# Editing an antibody Fv against an Actinomycetes thioesterase

Target thioesterase: MRHIYHCPLRWSDMDAYGHVNNAIFLRYLEEARIDFFSLRGKESKQGSVVARHEIDYRRQLAHRPTPVTIELWVTEVKAASFTVSYEVKDADVIYVQASTVVVLFDFETQRPRRVTAEEREFLLKYRDDAAEEAVAA

Starting Fv, with VH and VL each numbered sequentially: VH: EVQLVQSGAEVKKPGASVKVSCKASGYTFTGYMMHWVRQAPGQGLEWIGGIFPKSGTTIYRRKFQGRVTMTADTSTSTVYMELSSLRSEDTAVYYCARQDYTSLDYWGQGTLVTVSS VL: DVQVTQSPSSLSASVGDRVTITCRSSQSLTDVAGIAPLSWYLHKPGKAPQLLIYEGSNRASGVPDRFSGSGSGTDFTLTISSLQPEDFATYYCMQSDNMPFTFGQGTKVEIK

All structures and binding effects here are model predictions, and experiments might show something different.

1. What does VH F52D do, given that Phe52 in CDR-H2 rests against the target's helical Arg120, Glu121 and Leu124? Prediction: The edit is expected to be deleterious, and the starting design stays. No reliable pose emerges, but aspartate probably sacrifices nonpolar contact while putting negative charge near target Glu121.

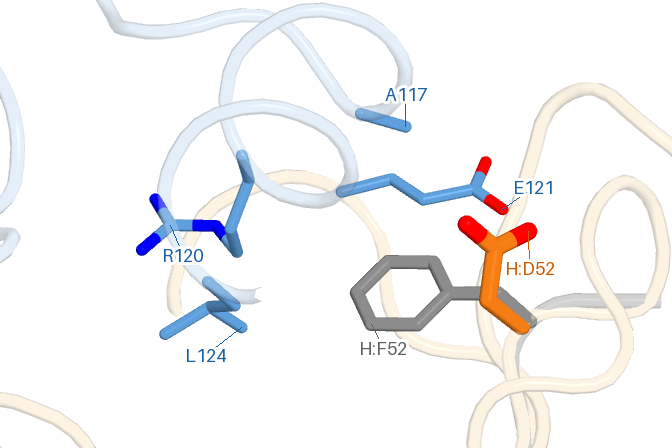
VH F52D overlaid on the earlier pose, with the old side chain gray, the new one orange, and target Ala117, Arg120, Glu121 and Leu124 blue. Each close-up shows one of several predicted models, with close polar atoms joined by dashes; the text follows the consensus of the predictions, so the two can differ.

2. How do VL D31M and A33Y fare together? In CDR-L1, Asp31 touches target Lys78 and hydrogen-bonds to the Ala80 backbone, while Ala33 meets target Pro112. Prediction: Modelled binding is reduced, and both edits are dropped. The pose is uncertain. A lost hydrogen bond or crowding by tyrosine could be responsible, but the effects cannot be separated.

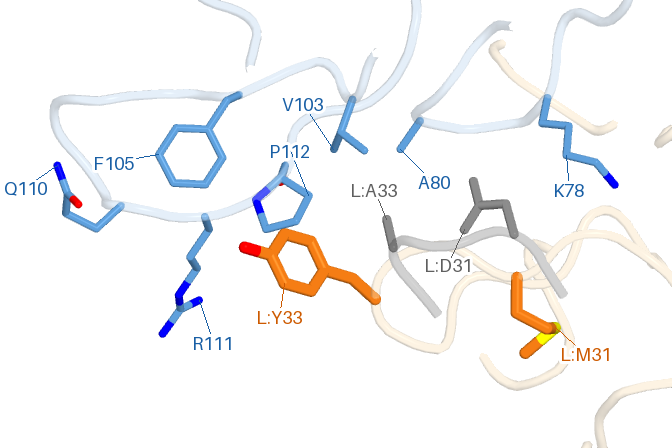
VL D31M and A33Y overlaid on the earlier pose, near target Lys78, Ala80 and Pro112.

3. What about VH S55R with Q99W? Ser55 in CDR-H2 hydrogen-bonds to target Glu121, and Gln99 in CDR-H3 grazes target Arg120. Prediction: The pair is predicted to be neutral and is not kept. VH Trp99 packs against Arg120 and VH Lys54 gains a salt bridge to target Glu118, but VH Arg55 only brushes Glu121. Gains and losses may cancel.

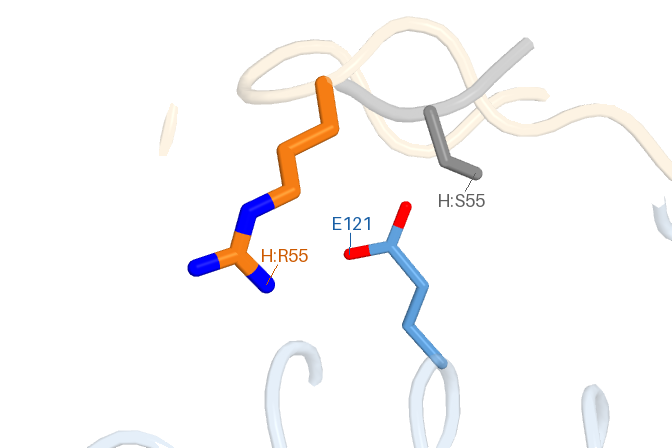
VH S55R beside target Glu121.

4. Does VL P37S matter, when Pro37 in CDR-L1 has no consistent contact with the target? Prediction: Computed binding is greatly improved, making this the best design so far. VL Ser37 only skims target Ala79, and VL Val32 gains contact with target Ala51. These small changes hardly explain the effect, though removing proline may let the loop settle better.

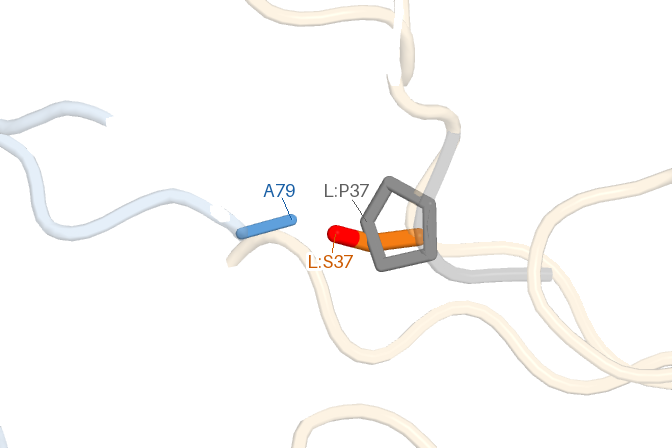
VL P37S beside target Ala79.

5. What follows from VL E55D, which shortens the CDR-L2 glutamate that forms a salt bridge with target Arg114? Prediction: The variant is expected to be a weaker binder and is set aside. The bridge survives, but VL Ile35 loses contact with Arg114. The shorter acid may hold this loop arginine in a less favorable position.

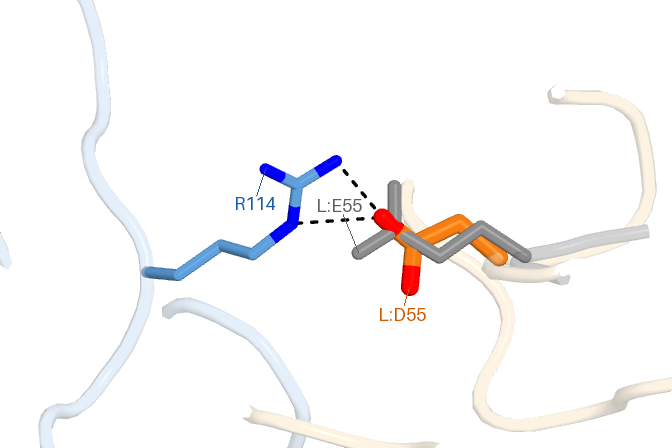
VL E55D beside target Arg114.

6. And VL E55Y, which replaces the same partner of target Arg114 with an aromatic ring? Prediction: The edit is predicted to destabilize the complex severely, so glutamate stays. The model finds no dependable pose. The likely cost is the salt bridge, which uncharged tyrosine cannot make.

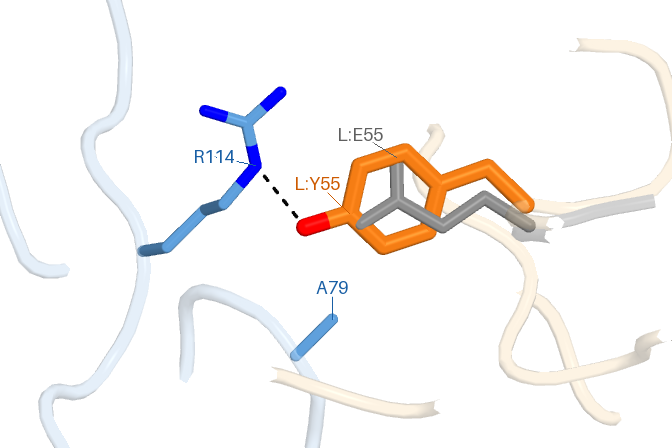
VL E55Y with target Ala79 and Arg114.

7. What happens when VH M33W joins VL M99F? Met33 in CDR-H1 lacks a steady target contact, while Met99 in CDR-L3 leans on target Leu124. Prediction: The pair is predicted to be beneficial, and both edits carry forward. VH Trp33 packs against target Ala117, Glu121 and Leu124 and hydrogen-bonds to the Ala117 backbone, while VL Phe99 retains the Leu124 contact. Fuller coverage of the helix probably helps, though neither edit is tested alone.

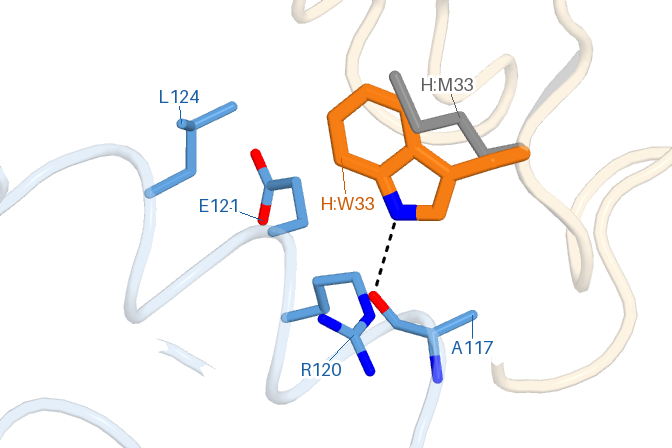
VH M33W with target Ala117, Arg120, Glu121 and Leu124.

8. How does VL D97W fare, where Asp97 in CDR-L3 lies against target Lys78 and forms a salt bridge with it? Prediction: By the model, this variant is much less likely to bind, and it is dropped. Tryptophan still touches the lysine, but the bridge disappears, along with VH contacts to target Leu124, Ala134 and Ala137. Bulk seems a poor substitute for complementary charge.

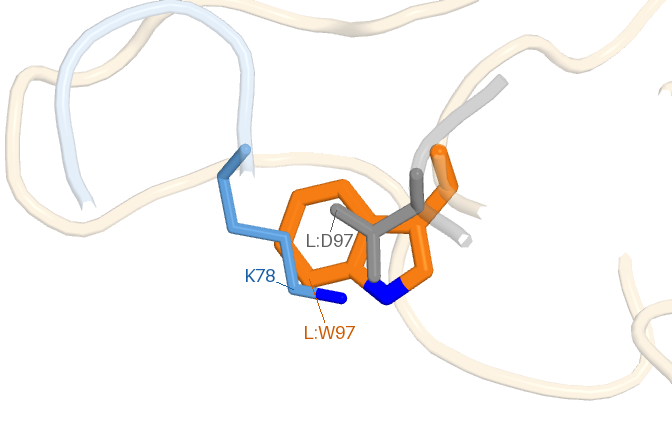
VL D97W beside target Lys78.

9. What does VL E55W make of the position where glutamate pairs with target Arg114? Prediction: Modelled binding is sharply reduced, and the best design so far is retained. There is no trustworthy pose to inspect. As with tyrosine, a large neutral ring presumably forfeits the charge pairing and may also crowd the site.

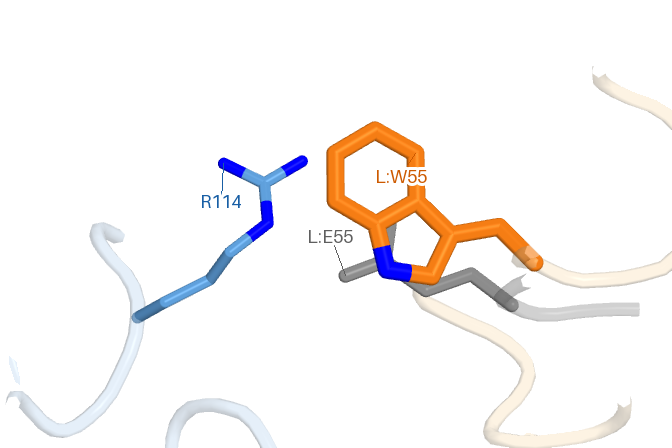
VL E55W beside target Arg114.

10. What is the effect of VH W33F? Trp33 covers target Ala117, Glu121 and Leu124 and hydrogen-bonds to the Ala117 backbone. Prediction: Computed binding is essentially unchanged, and tryptophan stays. Phenylalanine cannot make that bond, yet it contacts the same residues plus target Arg120. Aromatic packing therefore appears to matter more here than the hydrogen bond.

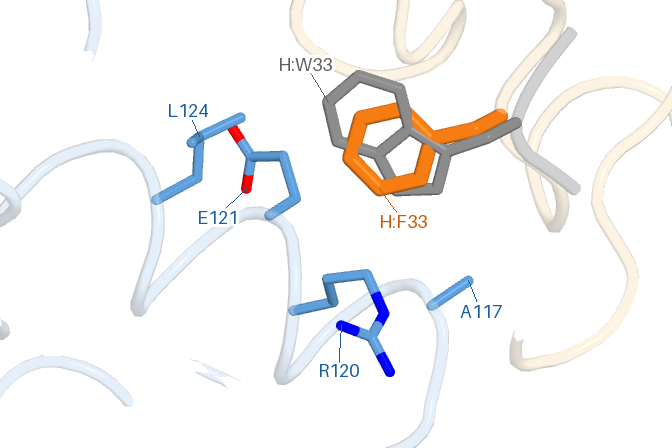
VH W33F with target Ala117, Arg120, Glu121 and Leu124.

11. How does VH F52D behave now that Phe52 sits against target Ala117, Glu118 and Glu121? Prediction: The edit is expected to be strongly deleterious and is discarded. The variant cannot be placed with confidence. As before, the probable causes are a lost ring and an acid facing an already acidic stretch of helix.

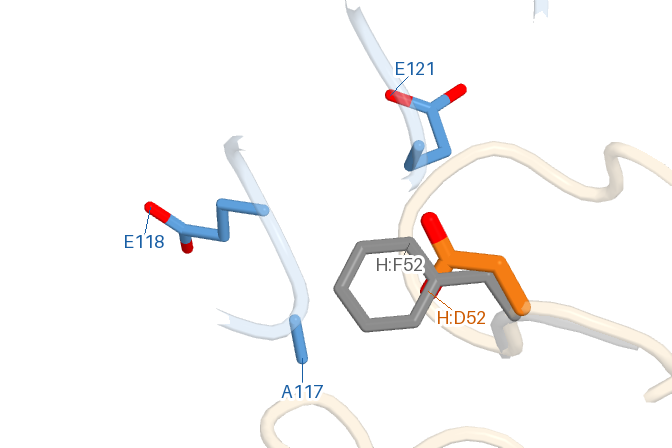
VH F52D overlaid on the earlier pose, near target Ala117, Glu118 and Glu121.

12. What comes of VH T58A with VL V32P? Thr58 in CDR-H2 shares a backbone hydrogen bond with target Ala137, and Val32 in CDR-L1 touches the target's strand residues Ala51 and Val101. Prediction: The pair is predicted to destabilize the complex and is left behind. VH Ala58 merely brushes target Ala134 and Val135, while VL Pro32 shifts to target Ser81 and Val103. Backbone bonds to the target's tail vanish too. Either edit could be responsible.

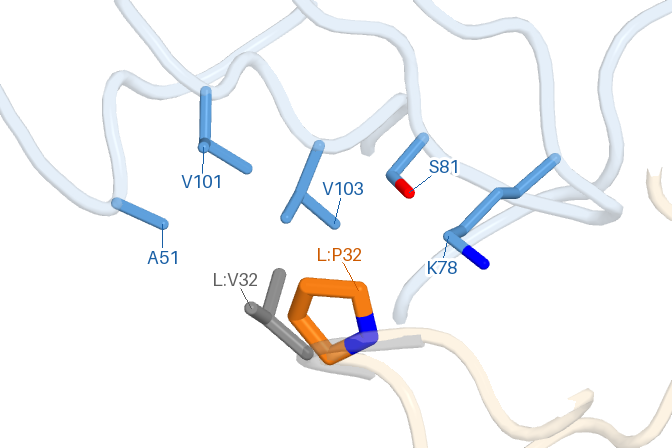
VL V32P with target Ala51, Lys78, Ser81, Val101 and Val103.

13. What about VL P100Y, replacing the CDR-L3 proline that rests on target Glu133 and Ala134? Prediction: The variant is expected to be a stronger binder and becomes the best design so far. VL Tyr100 lies against target Arg127 and hydrogen-bonds to it and Glu132. VL Ser37 and Asn98 also gain hydrogen bonds to the target backbone, at Ala79 and Val77 respectively. Tyrosine's reach and a loop relieved of proline may both contribute.

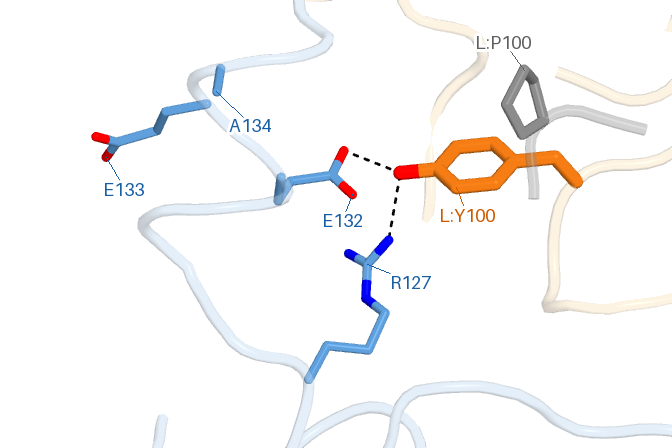
VL P100Y with target Arg127, Glu132, Glu133 and Ala134.

14. What does VH Q99R do where Gln99 makes only glancing contact with target Arg120? Prediction: The edit is predicted to be neutral, so glutamine remains. The new arginine packs against Arg120, but repulsion between their positive charges may offset the added contact.

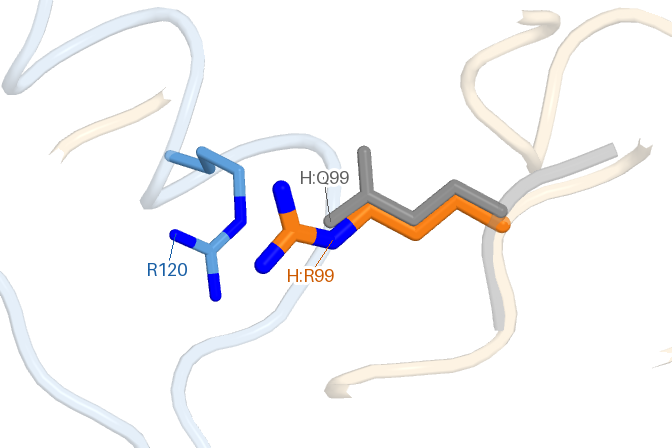
VH Q99R beside target Arg120.

The best design overall comes from trial 13 and carries VH M33W with VL P37S, M99F and P100Y. Its predicted binding is greatly improved over the start, and its interface is modelled with confidence.

Final Fv: VH: EVQLVQSGAEVKKPGASVKVSCKASGYTFTGYWMHWVRQAPGQGLEWIGGIFPKSGTTIYRRKFQGRVTMTADTSTSTVYMELSSLRSEDTAVYYCARQDYTSLDYWGQGTLVTVSS VL: DVQVTQSPSSLSASVGDRVTITCRSSQSLTDVAGIASLSWYLHKPGKAPQLLIYEGSNRASGVPDRFSGSGSGTDFTLTISSLQPEDFATYYCMQSDNFYFTFGQGTKVEIK

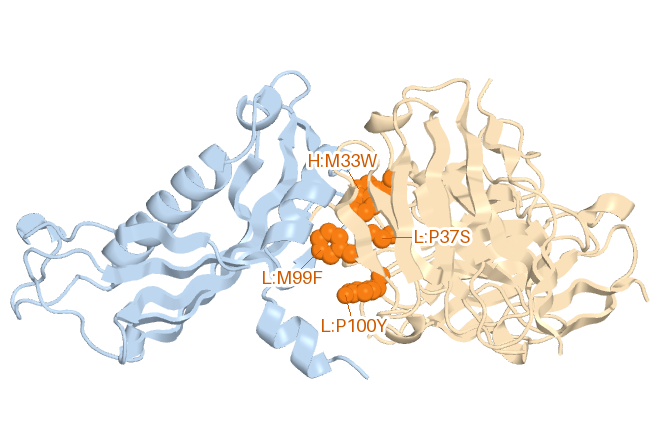
The whole final complex, with the target pale blue, the binder pale orange and side chains that differ from the start as orange spheres.

On the target's helical face from Ala117 to Leu124, the predictions favor aromatic side chains: phenylalanine at VH 52 and tryptophan or phenylalanine at VH 33. VL Phe99 also reaches this face, though its own contribution is untested. For the target's basic loop residues they favor acids, with VL Asp97 facing Lys78 and VL Glu55, at its full length, facing Arg114. They also prefer serine to proline at VL 37 and tyrosine to proline at VL 100, both of which hydrogen-bond to the target in the final model.

The predictions argue against an acid at VH 52 and against aromatic rings in place of those two VL salt bridges. The paired edits VL D31M with A33Y and VH T58A with VL V32P also look best avoided, while larger side chains at VH 99 show no clear benefit.